Designing a minibinder for a Prevotellaceae RNA polymerase sigma-70 factor

Target, possibly a single domain of the protein: MQFDEFYISWYSRAKRFARHYVLTDADAENMVQDVFLQLYEHWSALADATNITAYLFTSLRNRCLSTLRRQLKEQREHEQYCTEEVLMMQVRYGSLESMDTAFRDETDITERIRQAVDALPEQCRRVFVMHKLEGRCNKDVARELGITVNTVETQMKIAYRKLRCELRDCLPLLLLLV

Starting binder, 74 residues: MSEELEELLKEAYEYVIEEMKETGDKKRALINLLLIYILVVMKAAMSGIDDDELLDRLRKYYEEAVKEVYKIAS

Predicted structure:
């Protein structure tokens, strides 16, 4: 994909993302322009070797965090924002911070996922592992296990529900399983 | 995929609201509502979903959940 095609396809989505976290359209515009300039300068290295969409949003996240950190520091020094504005800055900061933690390879998070999968009843665990972790389609899973495709689908729903219950304090990680 | 993402967001929001009722932690609930909304929108975008009606419904679910948090916390 050429840079111009990527820019046209993703500019408005990037601005919409930034606008959830910064106060003004001007701040969001400047931030997005800076990120796209950075992408342009490194395009040949980034376009083939990485998930360029993930790089875009990681860059936006980091800049949004820096902006929010500065605003919260200004509030402590000058009290320029009302209570509701401060709450929303804290909420925005917390959501961005949690986004990074949700995807970090920490032993506790990885182990919790492994334990939750291991605790699944045998049939739904086998179906979940084959389909989601090994990437096999439902038809192949059904054939290997000697069950119907409809049963595979039902077992996946059961597995997902149980995992959501067990990992309810790690809900962002479950979105990666869809 | 669109139907699965919408269903997941609604179910996750039910959990966030119930947890808030138990803990009273308004700020934590608001953090989780925004996080889930953005992650679902990002997942839809990365999956090539170009469905404005879905995106509008997701935004409305987020806004309604935020209103519910303020109502409970009042």
């Amino acid at each position: 994909m050429q840079f111009d095609e990527f820019y046209i396809s993703w500019y408005s989505r990037a601005k919409r993302f930034a606008r959830h976290y910064v106060l003004t359209d001007a701040d969001a515009e400047n931030m997005v322009q800076d990120v796209f300039l950075q992408l342009y300068e490194h395009w040949s290295a980034l376009a083939d070797a990485t998930n360029i969409t993930a790089y875009l949003f990681t860059s936006l996240r980091n800049r949004c965090l820096s902006t929010l950190r500065r605003q919260l520091k200004e509030q402590r020094e000058h009290e320029q924002y009302c209570t509701e504005e401060v709450l929303m800055m804290q909420v925005r900061y917390g959501s961005l911070e949690s986004m990074d933690t949700a995807f970090r390879d920490e032993t506790d998070i990885t182990e919790r996922i492994r334990q939750a999968v291991d605790a699944l009843p045998e049939q739904c665990r086998r179906v979940f592992v084959m389909h989601k972790l090994e990437g096999r389609c439902n038809k192949d899973v059904a054939r290997e296990l000697g069950i119907t495709v409809n049963t595979v689908e039902t077992q996946m729903k059961i597995a997902y529900r149980k995992l959501r219950c067990e990992l309810r304090d790690c809900l962002p990680l479950l979105l990666l399983l869809v | 995929m669109s139907e699965e993402l919408e269903e997941l967001l609604k179910e996750a929001y039910e959990y966030v609201i119930e947890e808030m009722k138990e803990t009273g932690d308004k700020k934590r609930a608001l953090i989780n509502l925004l996080l889930i909304y953005i992650l679902v929108v990002m997942k839809a975008a990365m999956s090539g979903i170009d469905d404005d009606e879905l995106l509008d419904r997701l935004r409305k679910y987020y806004e309604e959940a935020v209103k519910e948090v303020y109502k409970i916390a009042s």

The site is mostly helical. The binder's second helix lies against target residues including Phe17, His20, Tyr21, Val91 and Ser95, while its first helix meets the target's C-terminal stretch, from Arg164 to Val178. All structures and binding outcomes here are computational estimates, and none has been measured. Each step mutates the working design, the best binder up to that point.

1. What happens with I31L, where the binder's isoleucine rests on target Val91, Gly94 and Ser95? The variant is a far poorer predicted binder, and Ile31 stays. No reliable pose emerges, so contacts cannot explain the loss, though this spot may be sensitive to where the side chain branches.

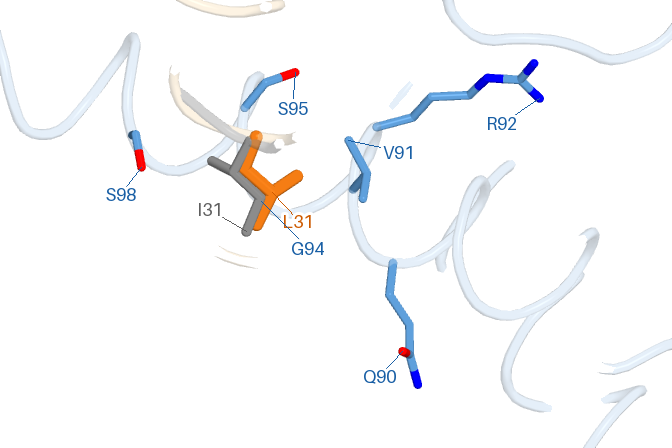
I31L is overlaid on the earlier pose near Val91, Gly94 and Ser95, with the old side chain gray, the new one orange and target residues blue. In every panel, a dashed line is a polar contact in that particular model; the description keeps to bonds found in a majority of the models.

2. How does I38M fare, replacing an isoleucine that touches target Phe17, His20, Tyr21 and Met99? The calculation favors it, and it enters the working design. Methionine keeps the aromatic contacts but leaves Met99, and the backbone of binder Leu35 gains a hydrogen bond to target Ser95. A flexible, unbranched chain may settle more easily among the rings.

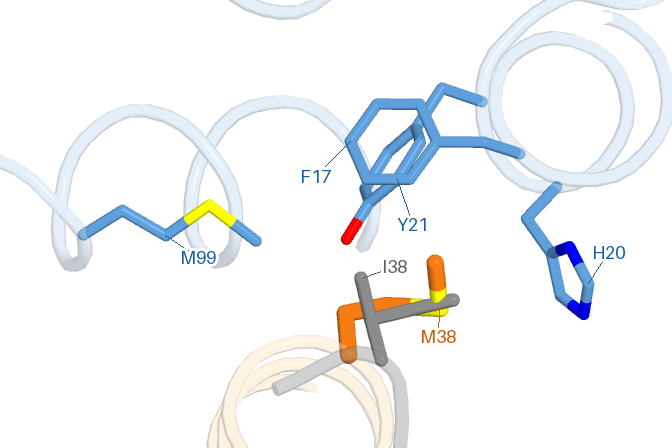
I38M is shown with target Phe17, His20, Tyr21 and Met99.

3. What does L34K do to a position that packs against target Tyr21, Arg92 and Ser95? It is expected to reduce affinity sharply and is dropped. The complex cannot be modelled with confidence. Burying a positive charge beside the target's arginine is a plausible cause.

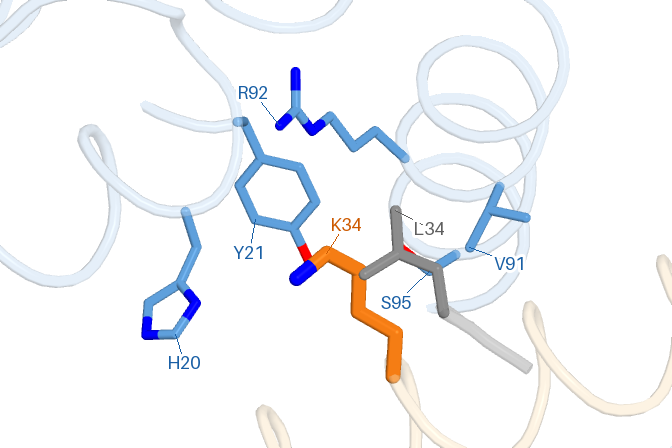
L34K is shown with target Tyr21, Arg92 and Ser95.

4. What follows from E11K, where the binder's glutamate forms a salt bridge with target Arg164? The variant comes out far behind in the prediction, so Glu11 remains. There is no dependable pose to inspect, but reversing the charge presumably turns attraction into repulsion.

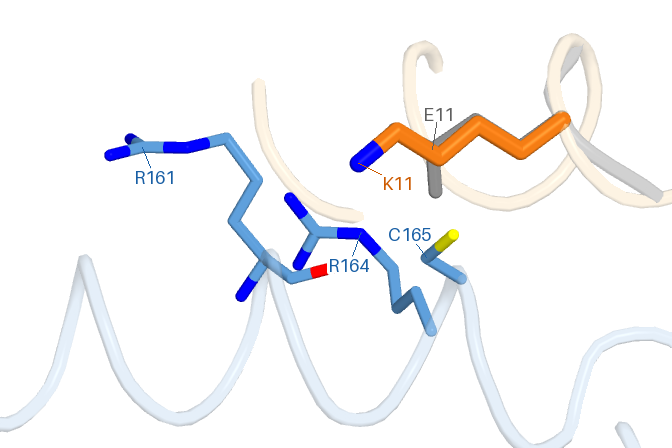
E11K is overlaid on the earlier pose beside target Arg161, Arg164 and Cys165.

5. How do L34Y/M38T/Y70L perform together? Binder Leu34 touches target Tyr21, Arg92 and Ser95, Met38 lies against Phe17, His20 and Tyr21, and Tyr70 hydrogen-bonds to Glu84. The calculation disfavors the set, and it is discarded. Tyr34 hydrogen-bonds to the target's His20 backbone and Thr38 to Tyr21, but position 38 loses Phe17 and Leu70 makes no lasting contact. The new bonds may not repay those losses, though no single mutation can be blamed.

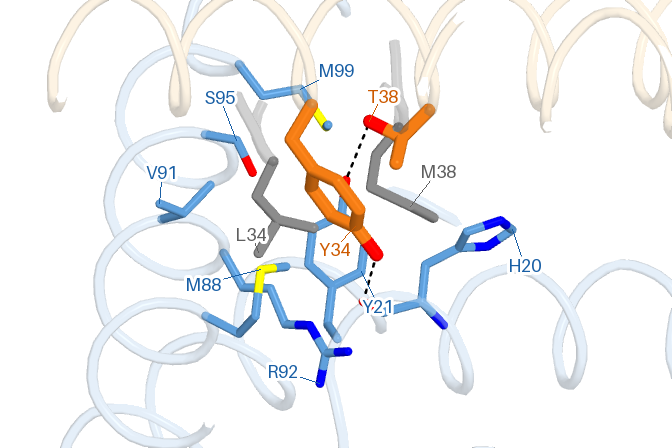
L34Y and M38T are shown with target His20, Tyr21, Val91, Arg92 and Ser95.

6. What comes of I36M, at an isoleucine resting on target Leu171? The result is a better predicted binder and becomes the working design. Methionine touches the same leucine, so the contacts leave the gain unexplained. Its longer reach may allow a closer fit.

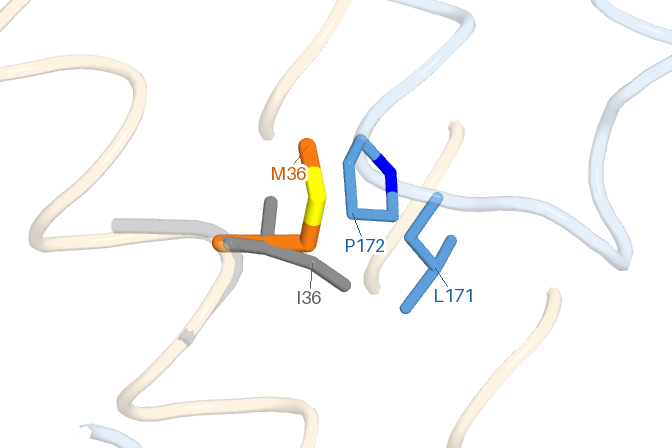
I36M is shown with target Leu171 and Pro172.

7. What is the effect of L8I, where the binder's leucine meets target Arg164, Leu174 and Leu175? Predicted binding is essentially unchanged, and Leu8 is kept. Isoleucine has the same partners, and a new salt bridge from binder Glu4 to target Arg164 brings no clear benefit. Either hydrophobic shape seems to serve.

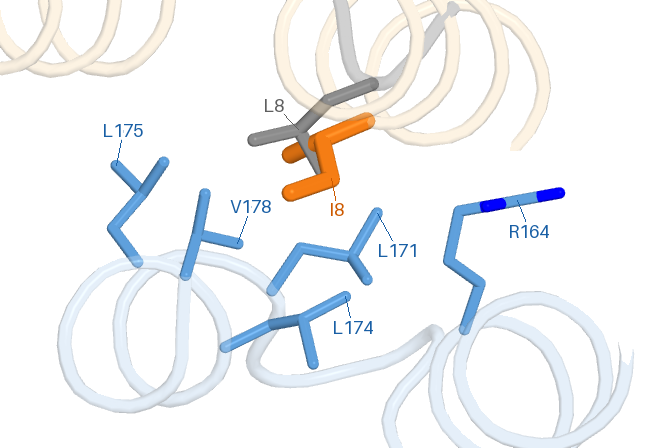
L8I is shown with target Arg164, Leu174 and Leu175.

8. What happens with L5T/M36F/A45M, whose original residues touch target Val178, Leu171 and Trp10, respectively? The combination is predicted to stabilize the complex and is carried forward. Thr5 hydrogen-bonds to the target's Val178 backbone, and Phe36 covers Leu171, Pro172 and Leu175. Met45 trades Trp10 for target Arg13 and Arg16, its backbone hydrogen-bonding to Arg13. Broader packing and added bonds probably help, but the credit cannot be divided among the mutations.

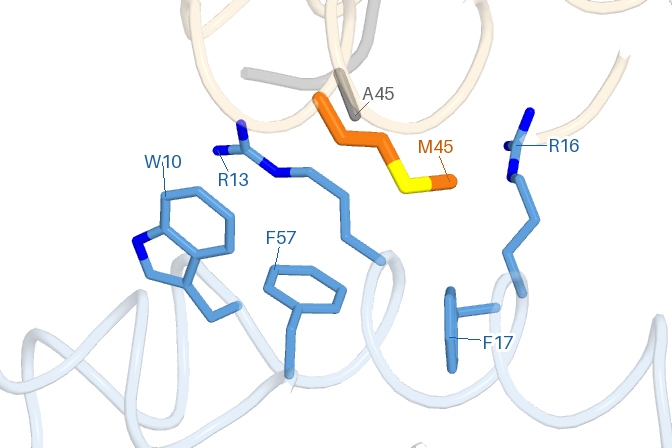
A45M is shown with target Trp10, Arg13 and Arg16.

9. How does M46E fare, replacing a methionine that lies on target Thr53 and Phe57? The prediction is about level, and Met46 stays. Glutamate only grazes target Trp10 and Phe57, which suggests that packing at this edge contributes little.

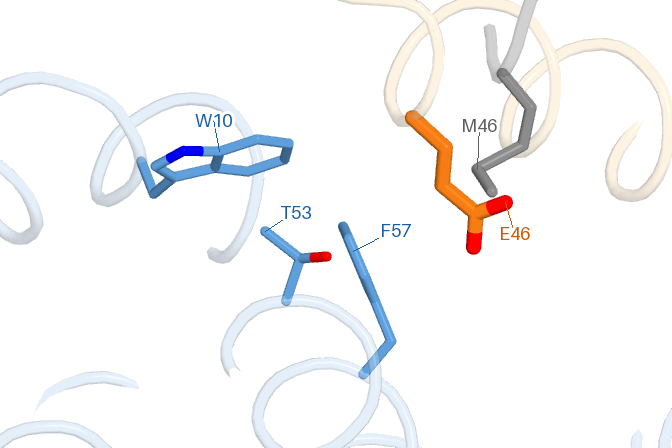
M46E is shown with target Trp10, Thr53 and Phe57.

10. What does L34K do in the present working design, where Leu34 still touches target Tyr21, Arg92 and Ser95? It is strongly disfavored by the calculation and is dropped again. As in step 3, no trustworthy pose is found. The gains elsewhere apparently cannot offset a positive charge here.

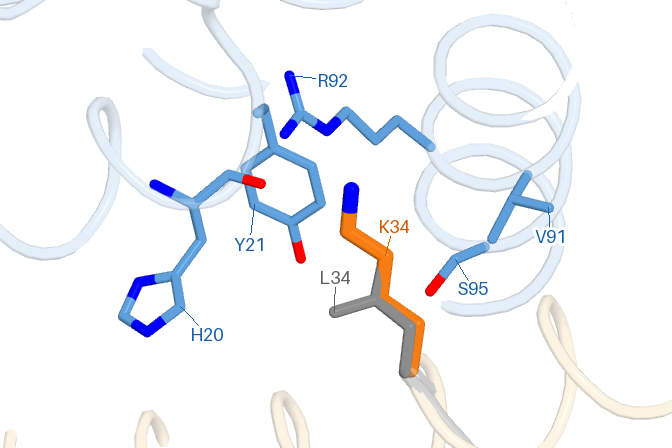
L34K is overlaid on the earlier pose near target Tyr21, Arg92 and Ser95.

11. What follows from M42F, where the binder's methionine sits against target Phe17 and Phe57? Expected affinity hardly moves, so Met42 is retained. Phenylalanine keeps both partners and also reaches target Phe103. This aromatic patch seems to accept either large nonpolar side chain.

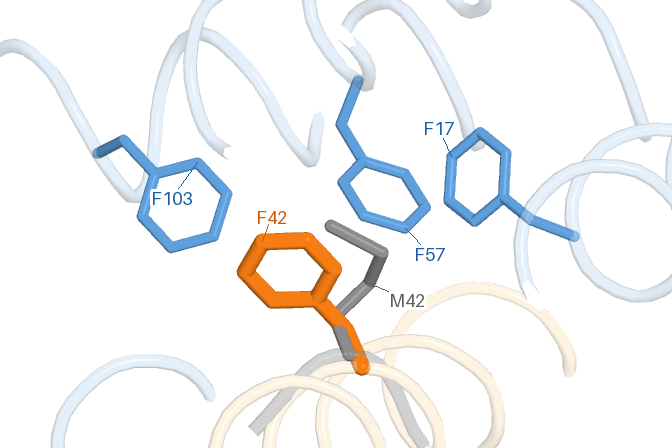
M42F is shown with target Phe17, Phe57 and Phe103.

12. What comes of L34N, which puts an amide in place of the leucine touching target Tyr21, Arg92 and Ser95? It is predicted to destabilize the complex and is not kept. Asparagine hydrogen-bonds to target Ser95 and touches Val91, but loses Tyr21 and Arg92. The loss is milder than with lysine, consistent with a position that prefers nonpolar packing and tolerates positive charge least.

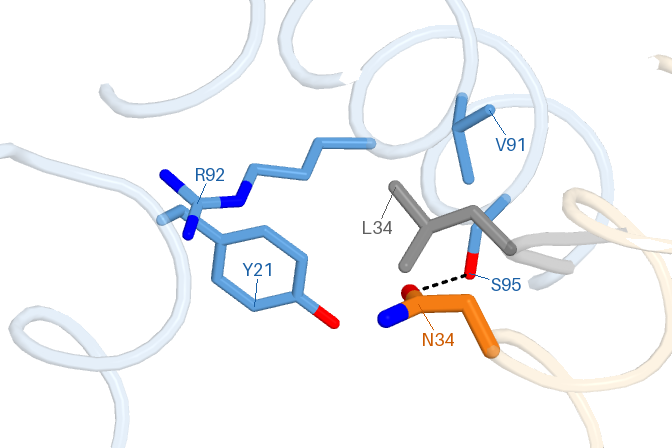
L34N is shown with target Tyr21, Val91, Arg92 and Ser95.

13. How does M38D perform, where the methionine nestles against target Phe17, His20 and Tyr21? It falls far behind in the prediction, and Met38 remains. Aspartate hydrogen-bonds to His20 and Tyr21 but loses Phe17, as threonine did, and binder Tyr37 loses its bond to His20. Stripping water from a carboxylate among these rings probably costs more than the bonds return.

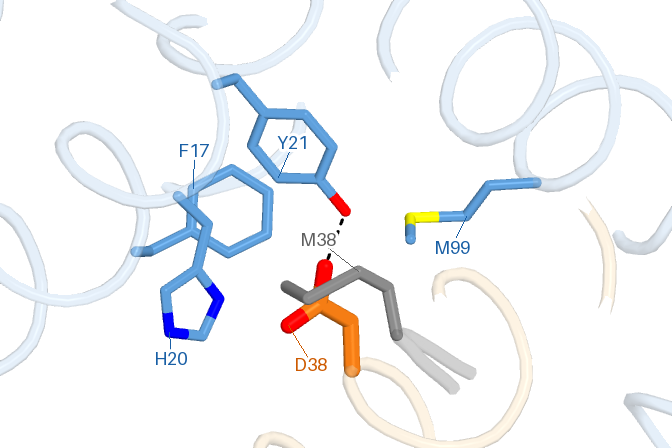
M38D is shown with target Phe17, His20, Tyr21 and Met99.

14. What is the effect of K27M, at a lysine that touches target Leu87 and hydrogen-bonds to Gln90? This mutation is expected to reduce affinity, so Lys27 stays. Methionine touches both residues and adds Val91, but loses the hydrogen bond. The polar tip of lysine seems to be worth more than the extra packing.

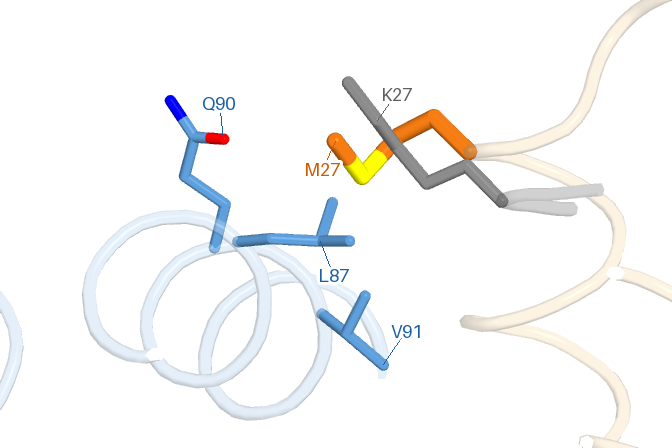
K27M is shown with target Leu87, Gln90 and Val91.

15. What happens with I31S/L34K/M42F? Binder Ile31 touches target Val91, Gly94 and Ser95, Leu34 meets Tyr21, Arg92 and Ser95, and Met42 lies on Phe17 and Phe57. The variant is a much poorer predicted binder and is discarded. The pose shifts, leaving Ser31 and Lys34 without stable contacts and moving Phe42 to target Leu163, Leu167 and Leu174. Since L34K alone is heavily disfavored and M42F alone is neutral, lysine could account for the loss, while serine's share is unknown.

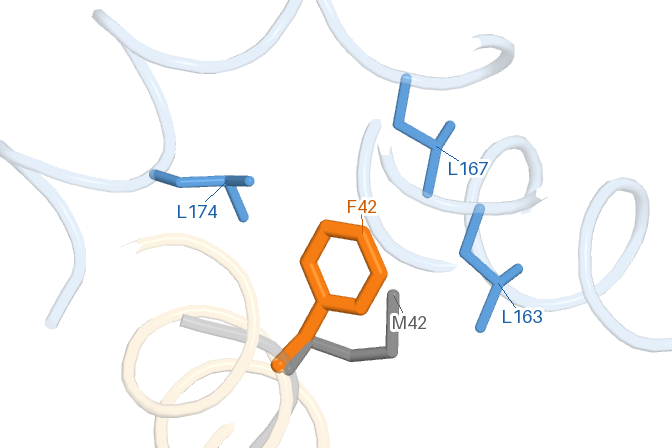
M42F is shown with target Leu163, Leu167 and Leu174, with the old binder overlaid on the new pose.

The best design overall comes from step 8 and carries L5T/M36F/I38M/A45M. It is a far better predicted binder than the starting design, and its interface is modelled with confidence.

Final binder: MSEETEELLKEAYEYVIEEMKETGDKKRALINLLLFYMLVVMKAMMSGIDDDELLDRLRKYYEEAVKEVYKIAS

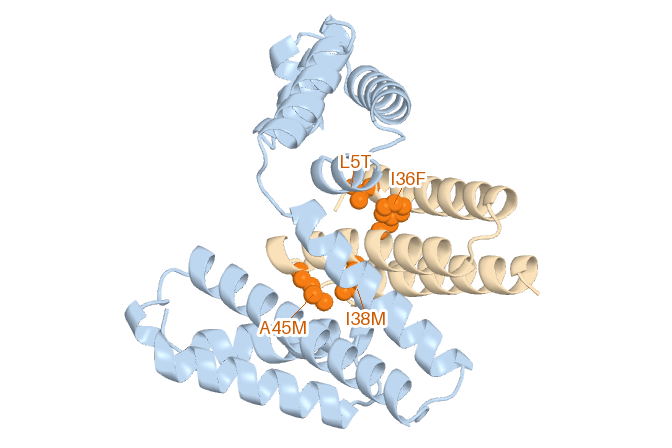
The final complex has the target in pale blue, the binder in pale orange and the side chains that differ from the start as orange spheres.

For this target, the predictions favor a nonpolar core on the binder's second helix: isoleucine at 31 against target Val91 and Gly94, leucine at 34 against Tyr21 and Arg92, and methionine at 38 against Phe17, His20 and Tyr21. Around that core, they favor glutamate at 11 for target Arg164 and lysine at 27 for Gln90. Position 36 prefers methionine to isoleucine beside target Leu171, while Phe36, Thr5 and Met45 are supported only as a set. Binder positions 8 and 42 accept the alternative hydrophobic residues tried, and 46 tolerates glutamate.

The calculations argue against leucine at 31, positive charge at 11 or 34, aspartate at 38, and giving up the hydrogen bond at 27. At 34 and 38, they also argue against trading nonpolar packing for new hydrogen bonds.